Student: The target is a type II toxin-antitoxin system RelE/ParE family toxin from Lactobacillales.

Target sequence: MEKPEFEIFIRPNGHAEFLDFLGTLSQDDQDMVNGLIKAVEDVGMLHAIRKQWVKKLARNLYELRMSTDDTIQRVIYFHVAGPRYIITHGFTKKQEKTPRRQI

Starting nanobody: QLQLVESGGGLVQAGGSLRLSCTASGSGFDMGWFRQGPGKEREFVASISWDDGITYYVDSVKGRFTISRDNAKNTLYLQMNSLKSEDTAVYYCAAIPVRDGLASLHWGKGTRVTVSS

Structure prediction before any mutation:
Amino acid sequence: MEKPEFEIFIRPNGHAEFLDFLGTLSQDDQDMVNGLIKAVEDVGMLHAIRKQWVKKLARNLYELRMSTDDTIQRVIYFHVAGPRYIITHGFTKKQEKTPRRQI
Amino acid sequence: QLQLVESGGGLVQAGGSLRLSCTASGSGFDMGWFRQGPGKEREFVASISWDDGITYYVDSVKGRFTISRDNAKNTLYLQMNSLKSEDTAVYYCAAIPVRDGLASLHWGKGTRVTVSS
């Protein structure tokens, strides 16, 4: 299975939602997100899923998930053909800091 | 807190060799090397898997660079041979621990490699 090659979805007007998402992040967090994407390109999808870097959400829908400080960055993408994958967008979810409540 | 400390950077002539080292304060995670050249984005160079030791390389360094790990010392190495001017960059040790199903990526402070013509 060939290594994935990620592309960013670009609307007909040239706007890219993933780039807007990256712009909401600090430079360090941008480097972390982009770094993990490049790591997935190199190890391949099978290994990335096994390593829990990527989660399959549905048929042909994948999520790269990573923890950054108090937040979780989630990057959504899908397979097109051969090695080609398209990143549609990303979003930030604040991590829960609540103490354990299992008592 | 995970600590990554790189060393071994320096000035070298084209065609020469350098060996980079990175000492980690922990274990149990994939590690690798990224680099950032002048005016460029940080790019993947090489990685080694924790669980099976499989190595991965960007095409531009295949056959010239060798990544290895000494698990007893928590130390990652990058042997760089046949260096070219385009290899000039700050080289970052990276680690990708997974906790509760969430990856995080950690960087060292980097070590500078300059390849002179």
């Amino acid at each position: 299975m060939e290594k994935p090659e990620f592309e960013i979805f670009i609307r007909p007007n040239g706007h890219a939602e993933f780039l807007d998402f990256l712009g909401t992040l600090s430079q360090d967090d941008q480097d972390m997100v982009n770094g993990l994407i490049k790591a997935v390109e190199d190890v391949g999808m099978l290994h990335a899923i096994r390593k829990q870097w990527v989660k399959k959400l549905a048929r042909n829908l994948y999520e790269l998930r990573m923890s950054t400080d108090d937040t979780i960055q989630r990057v959504i993408y899908f397979h097109v053909a051969g090695p080609r994958y398209i990143i549609t967008h990303g979003f930030t979810k604040k991590q829960e800091k609540t103490p354990r409540r299992q008592i | 807190q995970l600590q990554l400390v790189e060393s071994g950077g320096g000035l070298v002539q084209a065609g020469g060799s350098l060996r980079l080292s990175c000492t980690a304060s922990g274990s149990g995670f994939d590690m690798g090397w990224f680099r950032q050249g002048p005016g460029k984005e940080r790019e993947f160079v090489a990685s080694i898997s924790w669980d099976d030791g499989i190595t991965y390389y960007v095409d531009s360094v295949k056959g010239r660079f060798t990544i290895s790990r000494d698990n007893a010392k928590n130390t990652l190495y990058l042997q760089m041979n046949s260096l070219k001017s385009e290899d000039t960059a700050v080289y970052y040790c990276a680690a990708i621990p997974v906790r509760d199903g969430l990856a995080s990526l950690h960087w060292g402070k980097g070590t500078r490699v300059t390849v002179s013509s």

Tutor: Every structure and outcome here is a computer prediction, with no laboratory measurement behind it.

Student: Numbering each chain sequentially, round one is G101S in the binder's CDR3 loop, where Gly101 grazes target Gln52 and Arg65. What happens?

Tutor: It comes out far behind in the prediction, with no reliable placement on the target. The loop may need glycine's small size or its freedom to adopt unusual backbone angles.

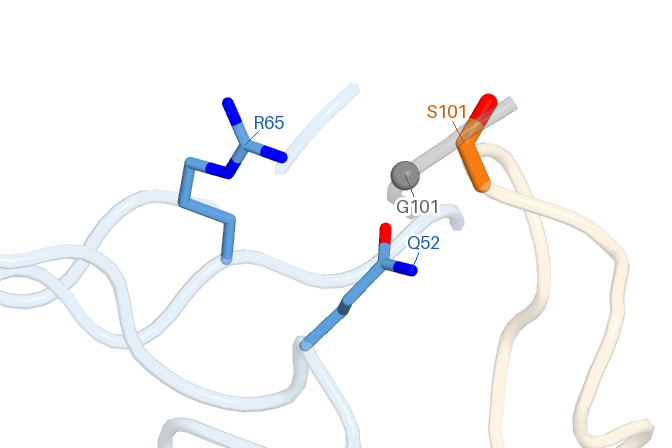
G101S is overlaid on the parent's pose near target Gln52 and Arg65, with the old residue gray, the new orange and the target blue. Only one of the repeated predictions is pictured each time, with dashes for its possible hydrogen bonds; a bond that most other predictions lack is treated as absent in the text.

Student: What about V98Q with S104L? In that loop, Val98 rests against target Gln52, and Ser104 against target Ser67.

Tutor: The pair falls far behind, and its position is uncertain. Glutamine may pack less neatly than valine, or leucine may crowd the target.

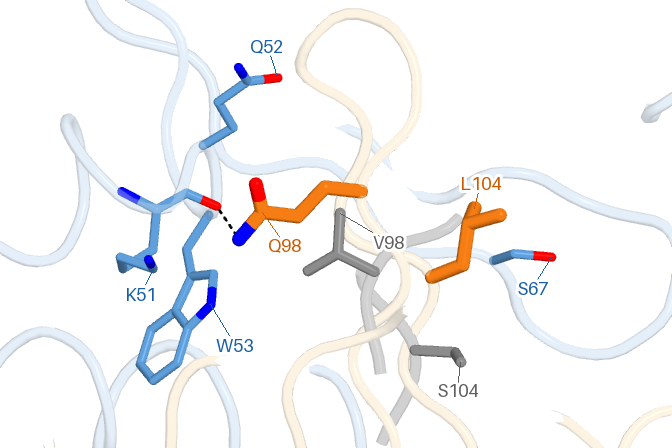
V98Q and S104L are shown with target Lys51, Gln52, Trp53 and Ser67.

Student: And L102M with A103I? Leu102 lies against target Arg65 and Ile72. Ala103 touches target Trp53 and hydrogen-bonds, backbone to backbone, with target Ser67.

Tutor: This comes out behind, so the starting design remains the parent sequence. No dependable complex emerges to show which edit is responsible.

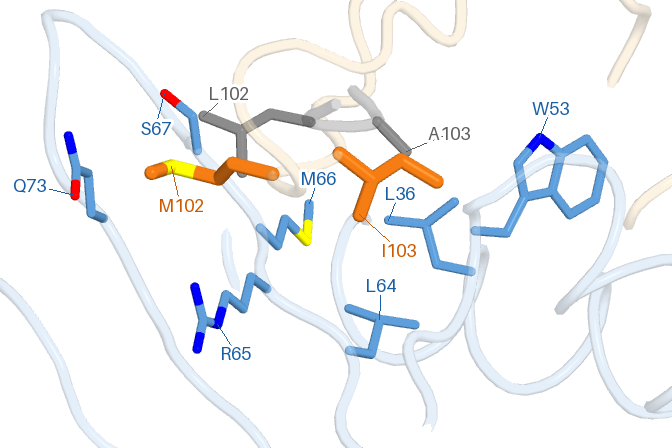
L102M and A103I appear among target Leu36, Trp53, Arg65, Met66 and Gln73.

Student: How does A103V fare alone, replacing that same alanine?

Tutor: It comes out ahead in the prediction and becomes the parent sequence. Val103 keeps alanine's contacts, reaches target Leu36, Leu64 and Met66, and adds a backbone hydrogen bond with target Arg65. Valine probably fills a hydrophobic hollow while favoring the extended backbone that pairs with a target strand. Nearby, binder Leu102 shifts from target Ile72 to Gln73.

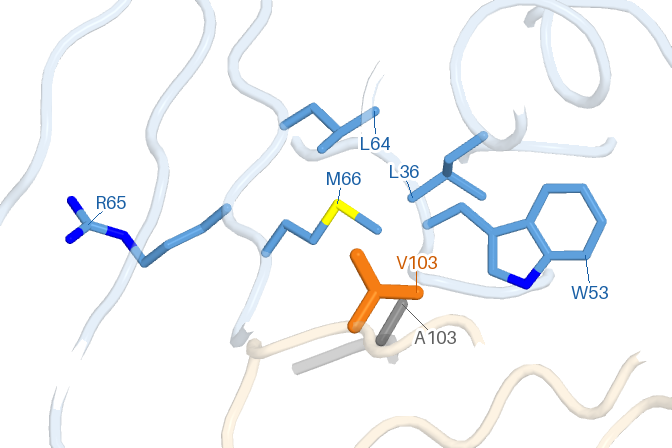
A103V is shown with target Leu36, Trp53, Leu64, Arg65 and Met66.

Student: Next come S49A and V103E. Ser49, in CDR2, hydrogen-bonds to target Lys51, and Val103 occupies that hydrophobic patch.

Tutor: The prediction puts them far behind, without a trustworthy arrangement. Burying glutamate's charge among nonpolar side chains is the likelier cost, though this round cannot separate the edits.

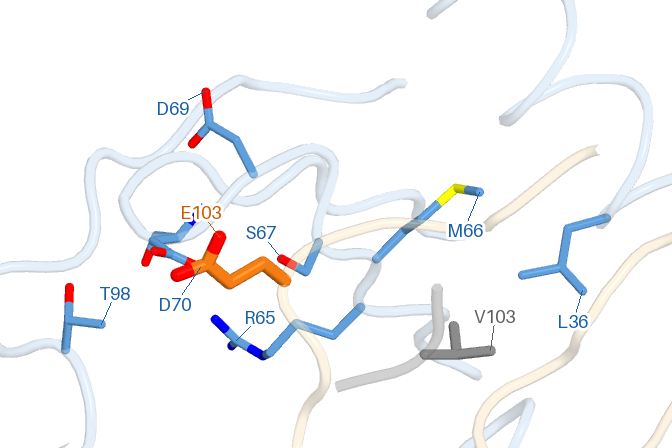
V103E is overlaid on the parent's pose near target Leu36, Arg65, Met66 and Ser67.

Student: What does D52Y do? Asp52 in CDR2 forms a salt bridge with target Arg50.

Tutor: It lands far behind. Tyr52 finds no lasting partner, and binder Ser49 loses its hydrogen bond to target Lys51. CDR3 gains some packing, but apparently too little to replace a negative charge facing this basic patch.

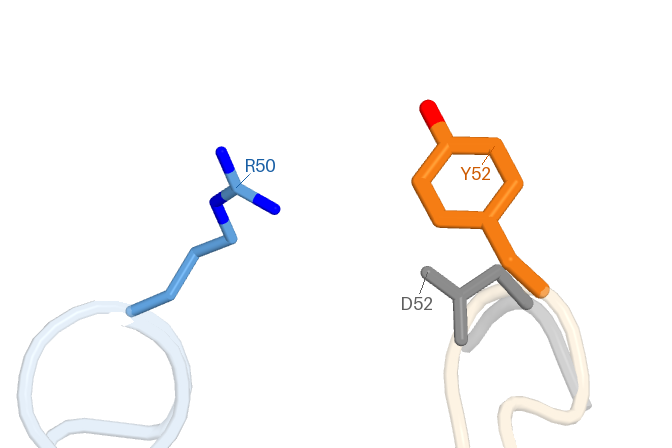
D52Y is shown beside target Arg50.

Student: Then Y56F with I96Y? Tyr56, just past CDR2, touches target Val43, His47 and Lys51 and hydrogen-bonds to that histidine. Ile96 in CDR3 contacts target Trp53.

Tutor: Together they come out ahead, and both enter the parent sequence. Phe56 still meets target Val43 and His47 without the hydroxyl, while Tyr96 spans target Leu36, Ala39 and Trp53. Salt bridges also appear from binder Glu41 to target Lys38 and from binder Asp51 to target Lys51. The ring at 96 may cover the target helix better, but neither edit can take sole credit.

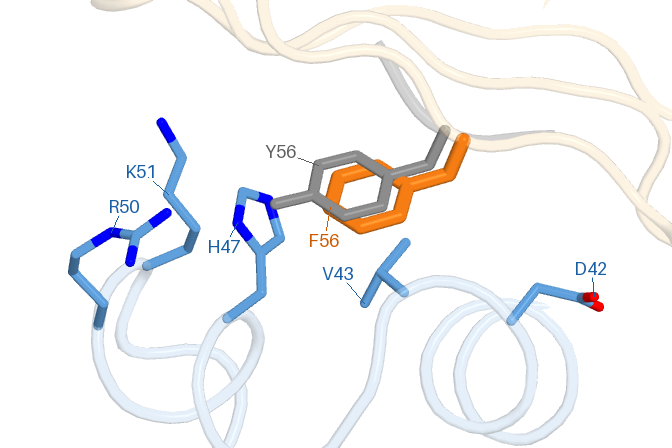
Y56F appears with target Asp42, Val43, His47, Arg50 and Lys51.

Student: Suppose F56M and Y96L replace those rings, which lie against target Val43 and His47 and against Leu36, Ala39 and Trp53, respectively?

Tutor: That variant drops far behind. Met56 keeps the same partners, but Leu96 reaches only target Trp53. Binder Val103 also loses target Leu36, and binder Glu41 loses its salt bridge. Thinner coverage of the helix is a plausible cause.

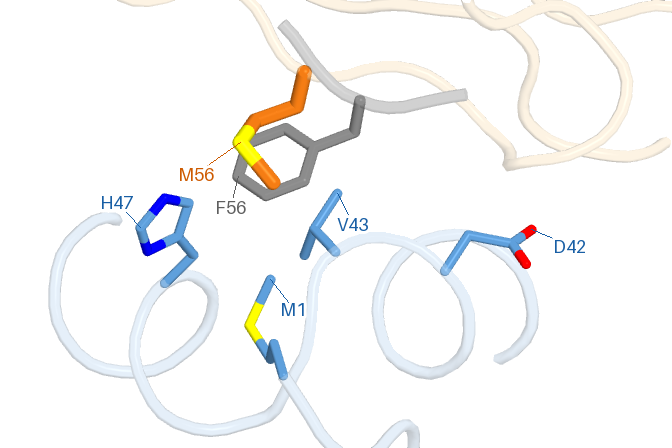
F56M is shown with target Met1, Asp42, Val43 and His47.

Student: What about the reversions F56Y and V103A? Phe56 contacts target Val43 and His47, while Val103 contacts target Leu36, Trp53, Met66 and the Ser67 backbone.

Tutor: They come out far behind, with no convincing placement. Tyr96, the only edit left, apparently cannot sustain the interface by itself. Losing valine probably matters, given its earlier advantage over alanine.

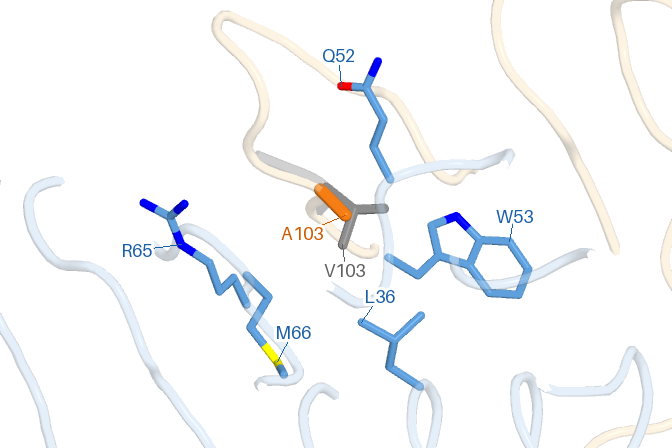
V103A appears with target Leu36, Gln52, Trp53, Arg65 and Met66.

Student: And Y96Q alone, at the tyrosine touching target Leu36, Ala39 and Trp53?

Tutor: The prediction leaves it far behind and cannot settle on a complex. Glutamine can hydrogen-bond but lacks a broad ring, which suggests that this nonpolar surface favors tyrosine for its packing.

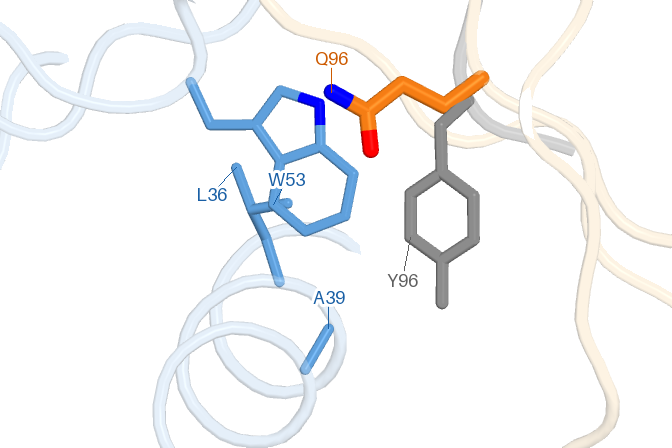
Y96Q is overlaid on the parent's pose beside target Leu36, Ala39 and Trp53.

Student: What does S49A do by itself, removing the hydroxyl of the serine bonded to target Lys51?

Tutor: It comes out about level, and the parent sequence keeps serine. Ala49 only brushes target His47, so the hydrogen bond seems dispensable. That points further toward V103E as the trouble in the earlier pair, although the parent has since changed.

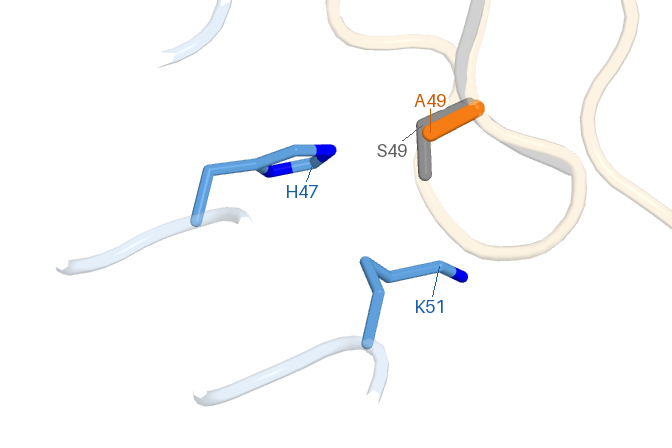
S49A is shown with target His47 and Lys51.

Student: How about D51Q with L105M? Asp51 in CDR2 makes a salt bridge with target Lys51, and Leu105 in CDR3 sits against target Met32 and Gly35.

Tutor: These end up far behind. Met105 adds target Leu36, but Gln51 has no stable partner, and binder Glu41 and Asp52 lose their salt bridges too. Lost charge pairing may outweigh the added packing.

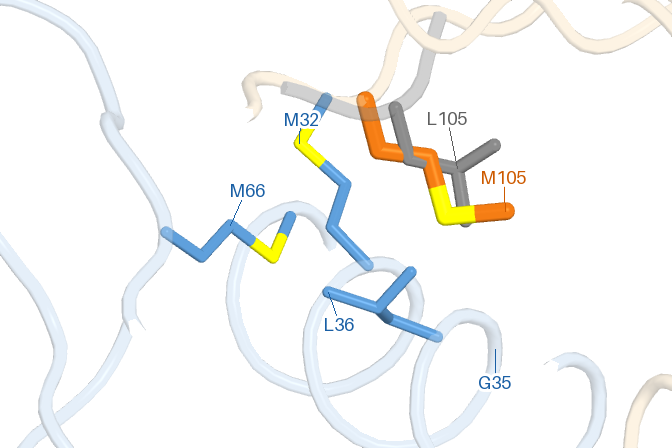
L105M appears with target Met32, Gly35, Leu36 and Met66.

Student: And W50D with L102Y? Trp50 in CDR2 hardly reaches target Lys51, while Leu102 leans on target Arg65 and Ile72.

Tutor: This pair comes out ahead in the prediction and is carried into the parent sequence. Asp50 remains marginal. Tyr102 lies against target Arg65, Met66, Gln73 and Lys93, hydrogen-bonding to the arginine and lysine. Binder Gly101 and Val103 also gain backbone hydrogen bonds to target Arg65. A ring with a polar tip plausibly suits those long side chains, though the added negative charge near target Lys51 could also contribute.

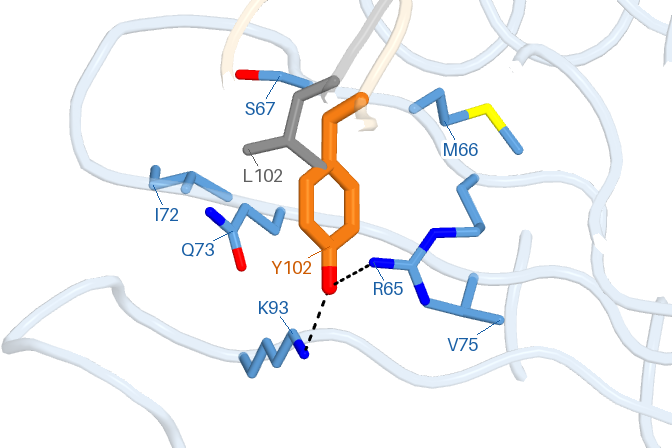
L102Y is shown with target Arg65, Met66, Ile72, Gln73 and Lys93.

Student: What follows from D30Y with G101K? Asp30 in CDR1 has a hydrogen bond to target His47, a salt bridge to target Lys51 and contact with target Trp53. Gly101's backbone bonds to target Arg65.

Tutor: The design falls far behind and has no clear docking position. Removing the acid could break its charge pairing, while lysine puts bulk and positive charge near target Arg65. Either might suffice.

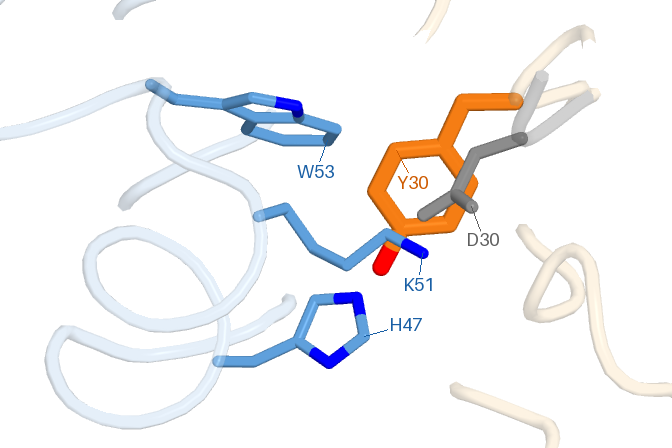
D30Y is overlaid on the parent's pose near target His47, Lys51 and Trp53.

Student: Then D100T with L105H, both in CDR3? Asp100 skims target Arg65, and Leu105 now rests on target Gly35.

Tutor: Far behind is where they come out, with the complex unresolved. Histidine may be too polar for that helix face, or Asp100 may support the loop despite its slight contact.

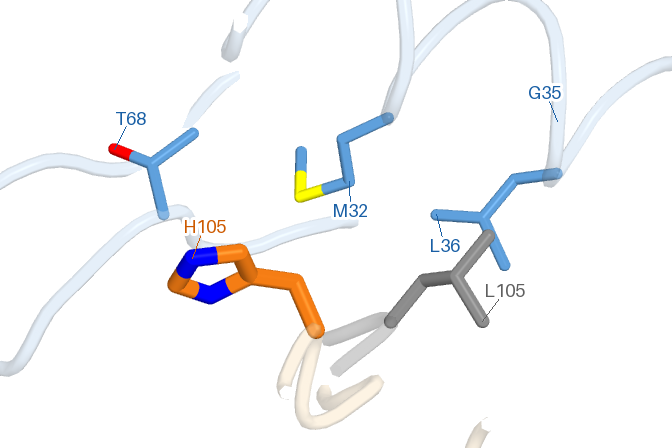
L105H is overlaid on the parent's pose near target Met32, Gly35, Leu36 and Thr68.

Student: What of V103Y with L105M? Val103 nestles against target Leu36, Trp53 and Met66, and Leu105 against target Gly35.

Tutor: They come out far behind the parent sequence, and no placement is credible. Tyrosine is probably too large for the space valine fills, although methionine may share the blame.

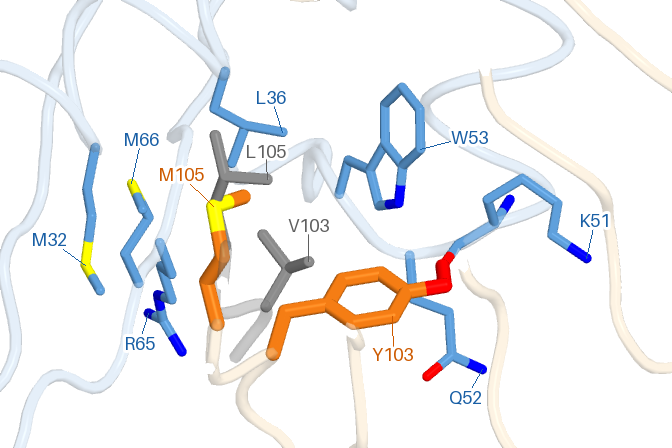
V103Y and L105M appear with target Met32, Leu36, Trp53, Arg65 and Met66.

Student: And R99N with L105M? Arg99 in CDR3 has no consistent target contact, while Leu105 touches target Gly35.

Tutor: That comes out behind. Asn99 also lacks a partner, and Met105 adds target Met32 and Leu36, so the contacts do not explain the decline.

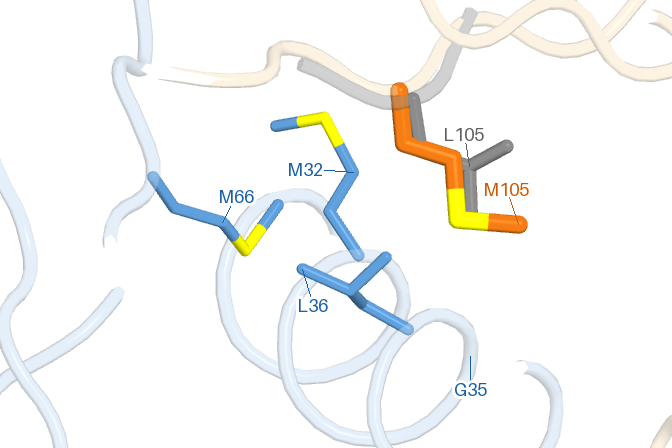
L105M is shown beside target Met32, Gly35, Leu36 and Met66.

Student: How does V103N fare? Besides touching target Leu36, Trp53 and Met66, Val103 pairs with the backbone of target Arg65 and Ser67.

Tutor: It comes out far behind in the prediction, without a reliable bound arrangement. Asparagine is close to valine in size, so its polarity and weaker preference for strands are the likely problems.

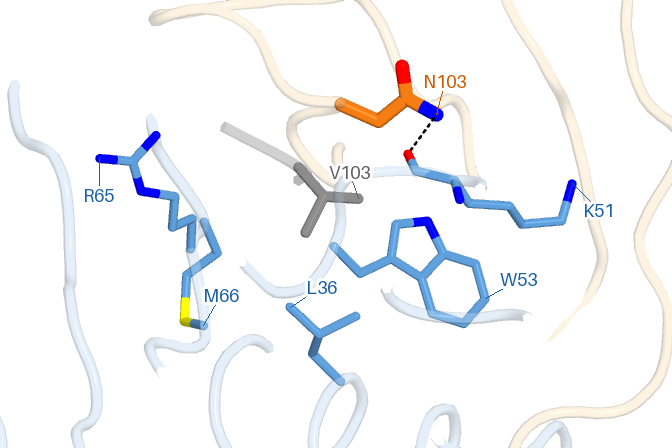
V103N appears with target Leu36, Lys51, Trp53, Arg65 and Met66.

Student: Which design is best overall?

Tutor: The one carrying W50D, Y56F, I96Y, L102Y and A103V. It comes out far ahead of the start, with a confidently predicted interface.

Its sequence is: QLQLVESGGGLVQAGGSLRLSCTASGSGFDMGWFRQGPGKEREFVASISDDDGITFYVDSVKGRFTISRDNAKNTLYLQMNSLKSEDTAVYYCAAYPVRDGYVSLHWGKGTRVTVSS

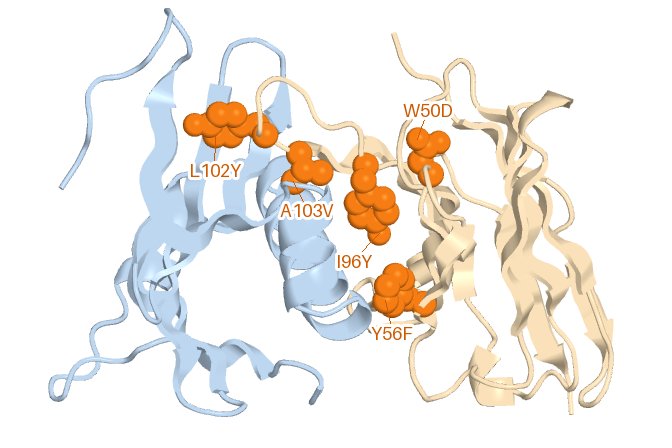
The whole complex shows the target in pale blue and the binder in pale orange, with side chains that differ from the start as orange spheres.

Student: So what does this target want from a binder?

Tutor: The predictions favor a CDR3 that pairs its backbone with target Arg65 and Ser67 and puts a compact hydrophobic valine at binder position 103, against target Leu36, Trp53 and Met66. They favor tyrosine at binder position 96 over the adjoining nonpolar surface. Binder Tyr102, reaching target Arg65 and Lys93, and binder Phe56, against target Val43 and His47, also fit, though each arrived with another edit.

Around that core, they favor acids at binder positions 30, 51 and 52, facing the patch formed by target Arg50 and Lys51, with the clearest evidence at 52. Binder Glu41 likewise pairs with target Lys38. The binder does best keeping Gly101 and probably Leu105, whose replacements all fall behind but never appear alone. The predictions argue against polar, charged or oversized side chains at 103, against losing the ring at 96, and against giving up those acids for extra packing.